Scientist: How does an antibody grip a site where greasy helical side chains sit among charges and amides? The target is a DNA/RNA-binding protein Alba-like domain-containing protein from Euplotidae.

Its sequence is: MEGGEQHPSENLIRVSLKRNWTFYTFLAKKLLHDHEVVELHALDTAIANAVEAAECLIHNGYATLEKMHTDSVEMKRNHGGTIAKAKIFIHLKRTKDFQAIYDSYEKERNERLQSQGIEQEA

The starting Fv is: VH: EVQLVESGGGLVQPGGSLRLSCAASGFTLSGRYMHWVRQAPGKGLEWVASISTNRGITSYADSVKGRFTISADTSKNTAYLQMNSLRAEDTAVYYCARNFGDGGDGIGYFLYWGQGTLVTVSS VL: DIQMTQSPSSLSASVGDRVTITCRASQSTLDFLAWYQQKPGKAPKLLIYSADKLVSGVPSRFSGSRSGTDFTLTISSLQPEDFATYYCQQQGIEPPSVTFGQGTKVEIK

Here is the predicted structure of the unmutated complex.
Amino acid sequence: MEGGEQHPSENLIRVSLKRNWTFYTFLAKKLLHDHEVVELHALDTAIANAVEAAECLIHNGYATLEKMHTDSVEMKRNHGGTIAKAKIFIHLKRTKDFQAIYDSYEKERNERLQSQGIEQEA
Amino acid sequence: EVQLVESGGGLVQPGGSLRLSCAASGFTLSGRYMHWVRQAPGKGLEWVASISTNRGITSYADSVKGRFTISADTSKNTAYLQMNSLRAEDTAVYYCARNFGDGGDGIGYFLYWGQGTLVTVSS
Amino acid sequence: DIQMTQSPSSLSASVGDRVTITCRASQSTLDFLAWYQQKPGKAPKLLIYSADKLVSGVPSRFSGSRSGTDFTLTISSLQPEDFATYYCQQQGIEPPSVTFGQGTKVEIK
């Protein structure tokens, strides 16, 4: 078994299909603010989410790809036996420009969100 | 103007089923997260379920897993909560809610709420 | 699951008082925390998102802050319309989940 429950608040993100890949991009930005390196881990069908999040972060200048590797891990089935699943490990290192890009992003995001709140006043 | 209107509440016996609806207007459900939050009489707020409408990704509170199903019909601009195997502790006002923002980051800050629909589970 | 400890459960205050309500998360959740106000018979109203960001149109007497896993809602000068119940709300990252504090009822002294 790959171990018990893990807390996603450290510099490790376990990417799943339970959220859109855009969530993992957002989460990675928050963790890169506090950590020089952030890891994205994903199993099987969730690998596409991890790759898409990583590519978005790299393309927009938040991070560089430090390393990436794959493995085949055995997982316990619900009713006995095991199944092998592909796993990806993506290590992203924040860029020198991270803080400037992040601050600009946060400012623009908050301005968009504030415009929605104005309509609530009426 | 964004509005959410819940319907389908009522009195039901333990073990029974009920389907709640949340009709949305002023925005389209497509591309949004929709949520159900309940409040038992005199008690606090309890999140129940969420759905991402563009991929059908759902999540549930442990207290309702296996009994409740959230769904959405974007053609009717309506979200649903199917409640099965109802228990007395499911008695509550049920609110539907929409995320603050467009939901792209998936963070559940609930800016828009309906007025709620009462579900009473009693023999 | 993340446990949220909200305190106090109730308080009495006079118009003009400074009011402070706290929430403590059982584990780190970054700044994924919101504060809501709820009046009897009404749906909750979002006041603060991302721990310290004020929703547009919410009076500036409301503010939020974070220190580690401790989050605070402050009303700098309580007004008659601020008598309500307040909830903090935290978002779990994996698996996805939402947890509300137990609530704090603010009453007129």

Colleague: It has to cover the greasy parts while giving buried polar groups partners. All structures and binding effects here are computed predictions rather than measurements. Numbering is sequential along each chain; binder residues carry VH or VL, and unlabelled ones are the target's.

Scientist: I need something at least as good as the start. Does VH Gly104Leu clear that bar?

Colleague: It matches it in the prediction. This CDR-H3 glycine only grazes Thr22 and Phe23, while leucine rests against Phe26. The added hydrophobic contact brings no clear benefit, so glycine stays.

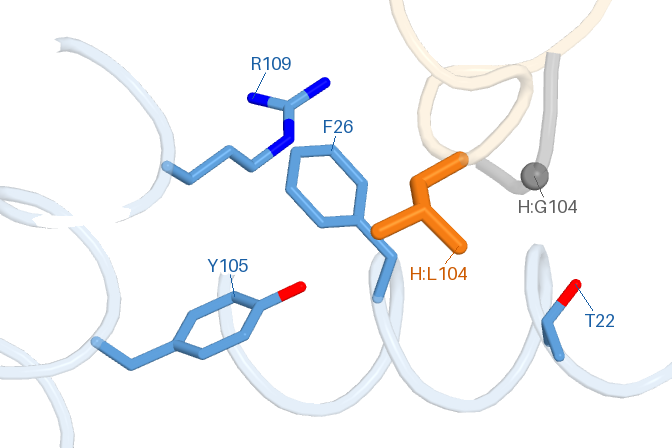
VH Gly104Leu is shown with the old side chain gray, the new one orange, and target Thr22, Phe26, Tyr105 and Arg109 blue. In every panel, a dashed line is a polar contact in that particular model; the text counts only contacts that most of the models share.

Scientist: Does the antibody bind better with VH Tyr112Val?

Colleague: Yes, predicted binding improves. The CDR-H3 tyrosine brushes Gln116 and Glu119, and valine only Glu119. But VH Arg98 gains a salt bridge to Glu119, VH Val2 packs there too, and VH Glu1 meets Ala122. Removing the ring may let these neighbours approach. This becomes the working design.

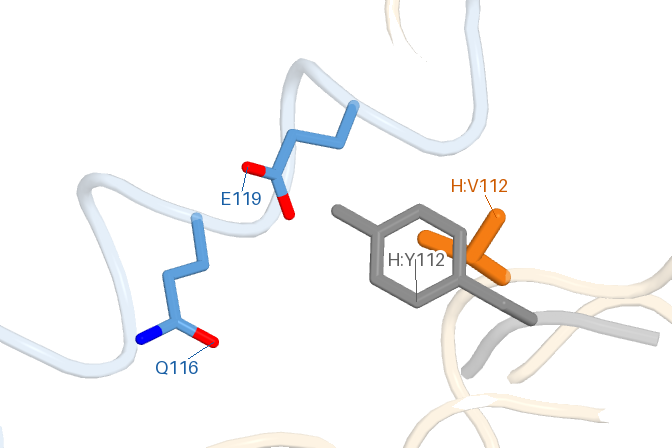
VH Tyr112Val is shown with target Gln116 and Glu119.

Scientist: Is binding preserved with VL Ser28Phe and VL Phe32Ser?

Colleague: No, it's predicted to fall sharply. In CDR-L1, VL Ser28 hardly reaches Pro8, but VL Phe32 lies against Phe26, Leu27 and Lys30. Losing that aromatic cover is a plausible cause, though the variant cannot be placed reliably and neither change is isolated.

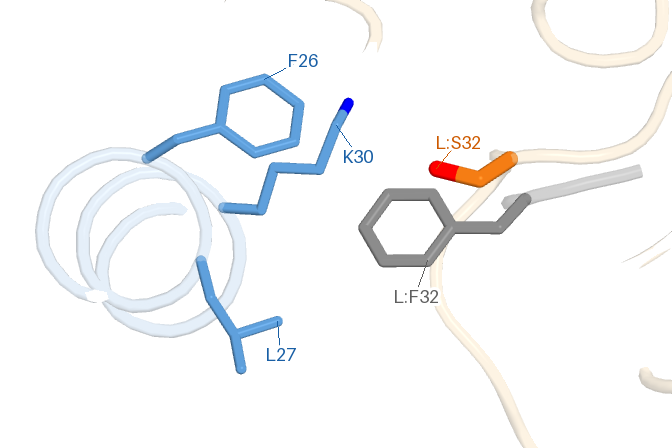
VL Phe32Ser is overlaid on the earlier pose beside target Phe26, Leu27 and Lys30.

Scientist: Tighter or looser after VL Ser28Phe with VL Tyr49Val?

Colleague: Looser, as modelled. Framework VL Tyr49 leans on Leu113 and hydrogen-bonds to Gln114. Valine, short and without a hydroxyl, does neither, and the new phenylalanine finds no lasting partner. Both are dropped.

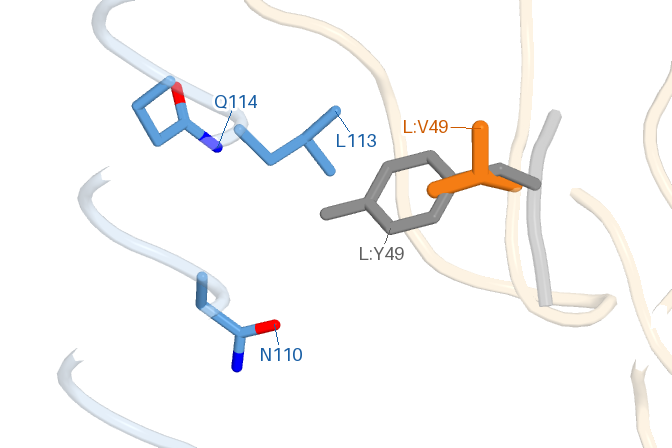
VL Tyr49Val is shown with target Asn110, Leu113 and Gln114.

Scientist: Is VH Leu111Pro bad news for binding?

Colleague: Yes, very bad news in the prediction. This CDR-H3 leucine sits against Gln116 and Gln120, and proline holds neither. CDR-H2 also loses contacts with Arg19 and Asn20, so proline's constrained backbone may disturb the wider fit.

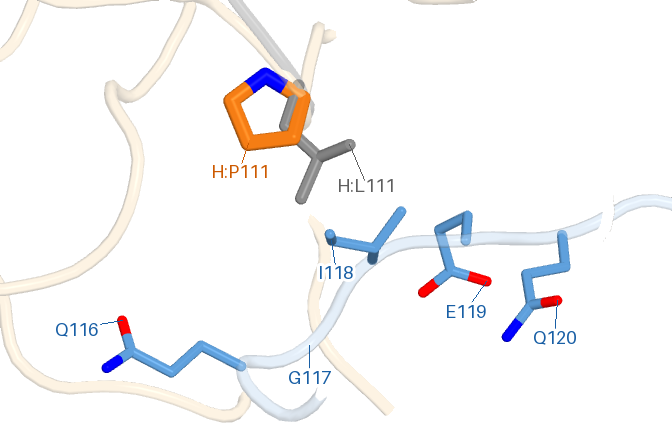
VH Leu111Pro is shown with target Gln116 through Gln120.

Scientist: Would VH Arg98Val with VH Val112Lys make the binder better?

Colleague: Probably not; the prediction looks worse. VH Arg98, in CDR-H3, offers a hydrogen bond to Gln116 and a salt bridge to Glu119, and valine loses both. The lysine only skims Glu119, like its predecessor, so a nearby positive charge seems no substitute.

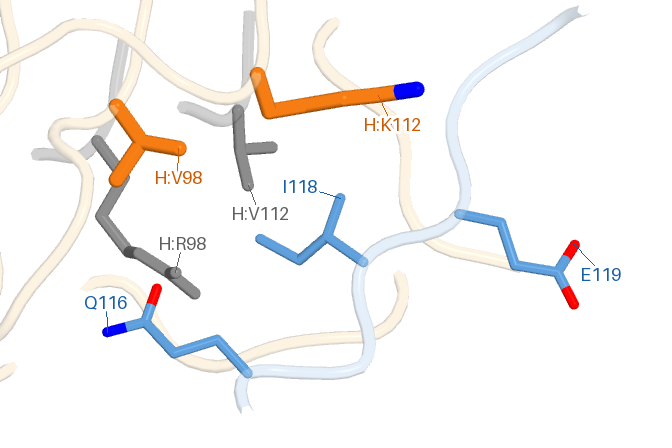
VH Arg98Val and VH Val112Lys are shown with target Gln116, Ile118 and Glu119.

Scientist: Does VH Leu111Gly with VL Leu30Met at least match the working design?

Colleague: No, it's predicted to fall short. Methionine extends the CDR-L1 contact from Leu31 to Leu27 and Lys30. Glycine, however, loses Gln116 and scarcely reaches Gln120, which also slips from VL Lys45 and VL Leu46. Those losses may outweigh the gain.

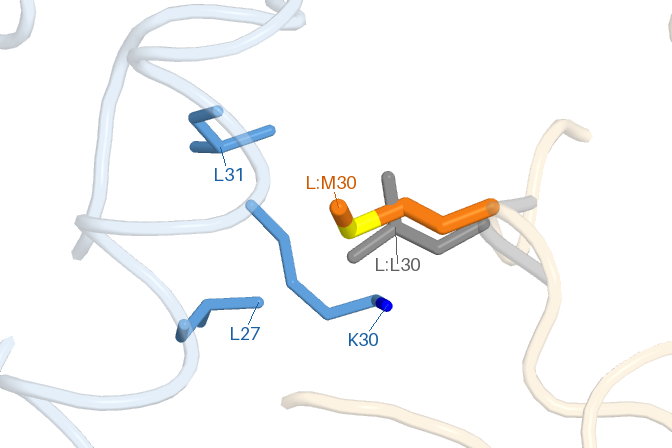
VL Leu30Met is shown with target Leu27, Lys30 and Leu31.

Scientist: Is binding better with VL Ser28Tyr and VL Ser56Ile?

Colleague: No, it's computed to be worse. Tyrosine trades a glancing Pro8 contact for packing against Glu10 and a hydrogen bond to Asp34. In CDR-L2, isoleucine keeps the backbone hydrogen bond to Gln114 but shifts its packing from there to Gly117 and Ile118. Meanwhile VH Ile57 loses Arg19 and Asn20, so local gains may cost fit elsewhere.

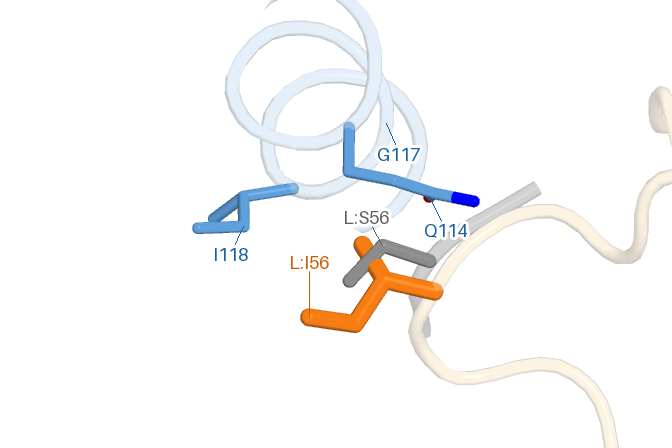
VL Ser56Ile is shown with target Gln114, Gly117 and Ile118.

Scientist: Does binding hold up with VH Gly106Tyr and VL Ser28His?

Colleague: No, predicted binding is greatly reduced. The CDR-H3 tyrosine merely brushes Arg19, as glycine does, and histidine has no stable partner. VH Ile57 again loses Arg19 and Asn20, but the contacts don't explain so large a drop.

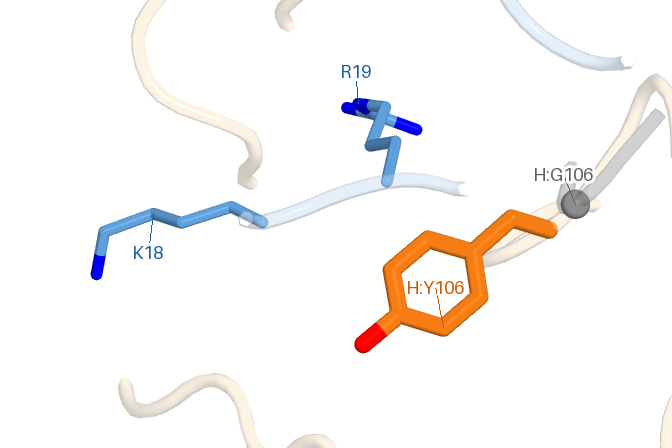
VH Gly106Tyr is shown with target Lys18 and Arg19.

Scientist: Tighter or looser with VH Gly104Asp and VL Gln91Glu?

Colleague: Tighter, by prediction. In the working design, the glycine makes a backbone hydrogen bond to Thr22. Aspartate hydrogen-bonds to Thr22, packs against it, and bonds backbone to backbone with Phe23. In CDR-L3, glutamate turns a faint contact with positively charged Arg19 into a salt bridge. This trial cannot divide the credit, and both are kept.

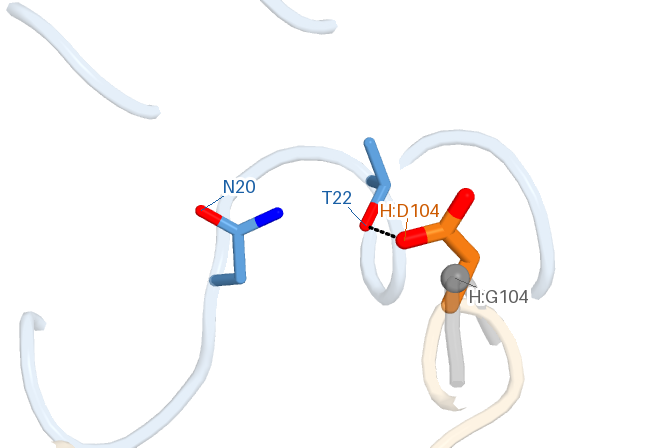
VH Gly104Asp is shown with target Asn20 and Thr22.

Scientist: Are VH Asp102Tyr and VL Gly92Ala bad news?

Colleague: Neither good nor bad, as computed. In CDR-H3, tyrosine swaps a salt bridge with Arg112 for packing against it, perhaps an even trade. The CDR-L3 alanine retains the backbone hydrogen bond to Arg19, while VH Asp104 loses contacts with Thr22. Neither change is kept.

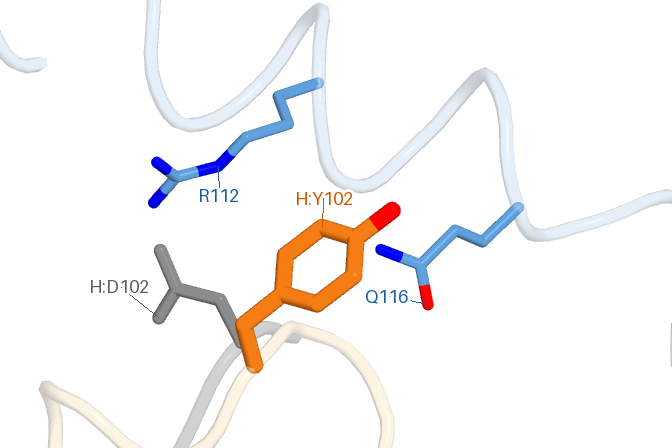
VH Asp102Tyr is shown with target Arg112 and Gln116.

Scientist: Would VH Arg55Phe with VH Phe100Leu improve the binder?

Colleague: Probably, yes; the prediction is better. In CDR-H2, phenylalanine keeps arginine's packing against Asn20 without its hydrogen bond. In CDR-H3, leucine retains Leu113 but gives up Gln116. These contacts leave the gain unexplained, but both changes join the working design.

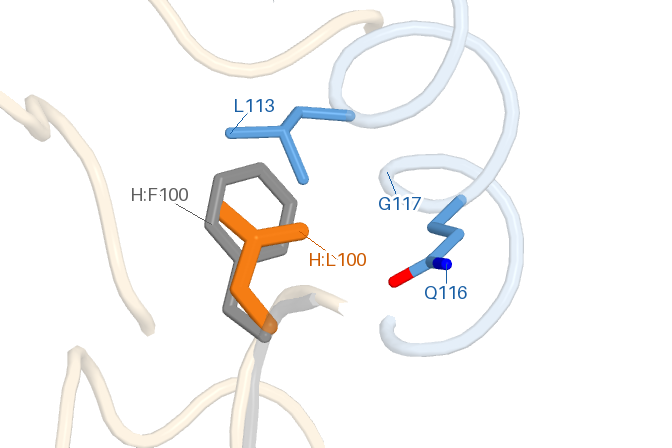
VH Phe100Leu is shown with target Leu113, Gln116 and Gly117.

Scientist: Is VH Gly106Asn with VL Ile93Ala at least as good as that?

Colleague: No, it's predicted to fall far short. VH Gly106 lightly touches Arg19 and Phe23, while VL Ile93 in CDR-L3 covers Phe23 and Leu27 and makes a backbone hydrogen bond to Arg19. Alanine may be too small, or the loop may need glycine; the variant's placement is too uncertain to tell.

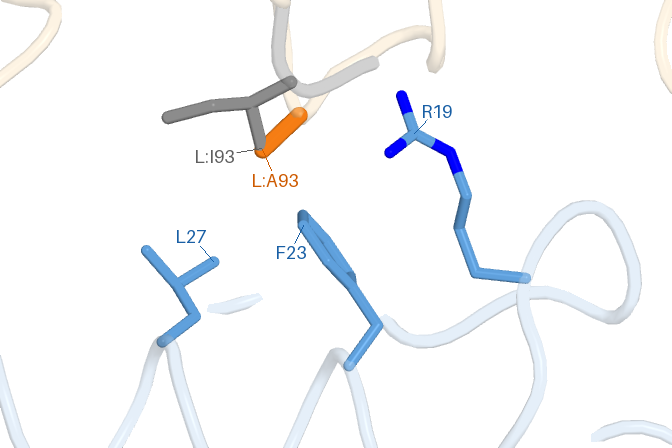
VL Ile93Ala is overlaid on the earlier pose beside target Arg19, Phe23 and Leu27.

Scientist: Does VH Ile57Leu bind better?

Colleague: No, about the same in the model. This CDR-H2 position keeps Arg19 and Asn20 and adds Lys18. The two similarly sized hydrophobic side chains seem interchangeable here, and isoleucine stays.

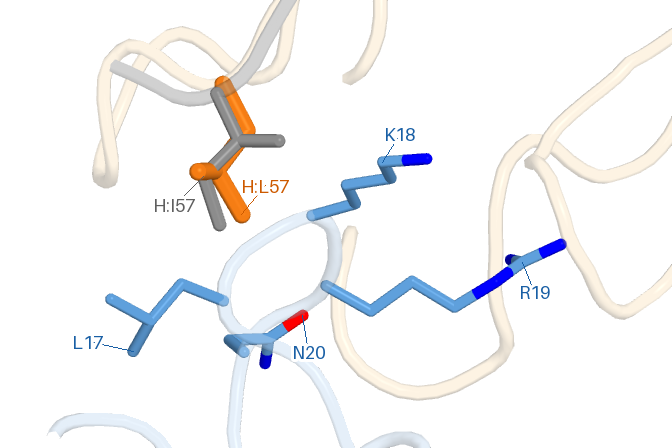
VH Ile57Leu is shown with target Leu17 through Asn20.

Scientist: Is binding preserved with VH Asp104Gly?

Colleague: No, predicted binding drops steeply. Glycine only grazes Thr22 and Phe26, losing the Thr22 packing and the backbone hydrogen bonds with Thr22 and Phe23. VL Glu94 also loses its salt bridge to Lys18. This lone reversal indicates that aspartate matters in this design, perhaps by steadying the loop, so it stays.

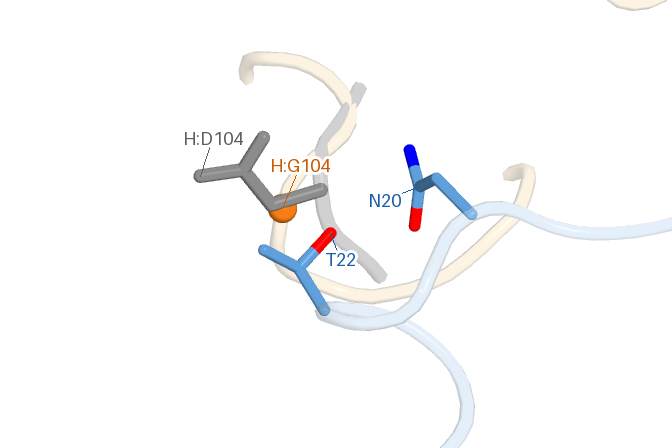
VH Asp104Gly is shown with target Asn20 and Thr22.

Scientist: Which design is best overall?

Colleague: The one carrying VH Arg55Phe, VH Phe100Leu, VH Gly104Asp, VH Tyr112Val and VL Gln91Glu. It is predicted to be far better than the start, with a confidently modelled interface.

Its sequence is: VH: EVQLVESGGGLVQPGGSLRLSCAASGFTLSGRYMHWVRQAPGKGLEWVASISTNFGITSYADSVKGRFTISADTSKNTAYLQMNSLRAEDTAVYYCARNLGDGDDGIGYFLVWGQGTLVTVSS VL: DIQMTQSPSSLSASVGDRVTITCRASQSTLDFLAWYQQKPGKAPKLLIYSADKLVSGVPSRFSGSRSGTDFTLTISSLQPEDFATYYCQQEGIEPPSVTFGQGTKVEIK

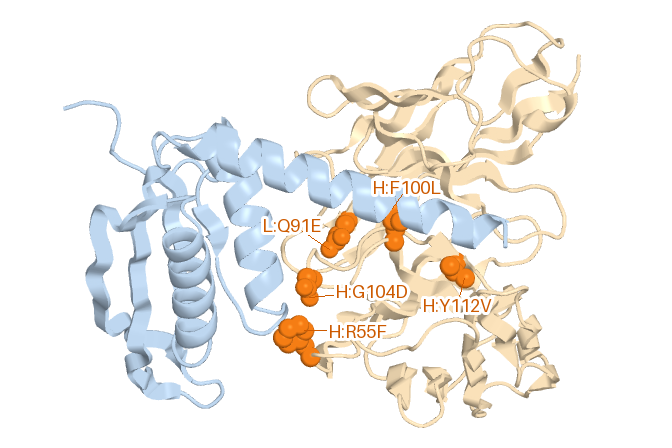
The final complex shows the target pale blue, the binder pale orange, and changed side chains as orange spheres.

Scientist: What does this target want from a binder?

Colleague: The predictions favor aspartate at VH 104, beside Thr22 and Phe23, and valine over tyrosine at VH 112. They favor bulky hydrophobic cover from VL Phe32 and VL Ile93 over Phe23, Phe26 and Leu27, with VL Tyr49 and VH Leu100 on Leu113, and VH Leu111 against Gln116 and Gln120.

Around these, the favored design pairs charges: VH Arg98 with Glu119, VH Asp105 with Arg109, VL Asp31 with Lys30, VL Glu91 with Arg19, and VL Glu94 with Lys18.

The predictions argue against proline at VH 111 and against returning VH 104 to glycine. Shrinking VL Phe32, VL Tyr49 or VL Ile93, or replacing VH Arg98, VH Gly106 or VL Ser28, also looks risky, though that evidence comes only from paired changes.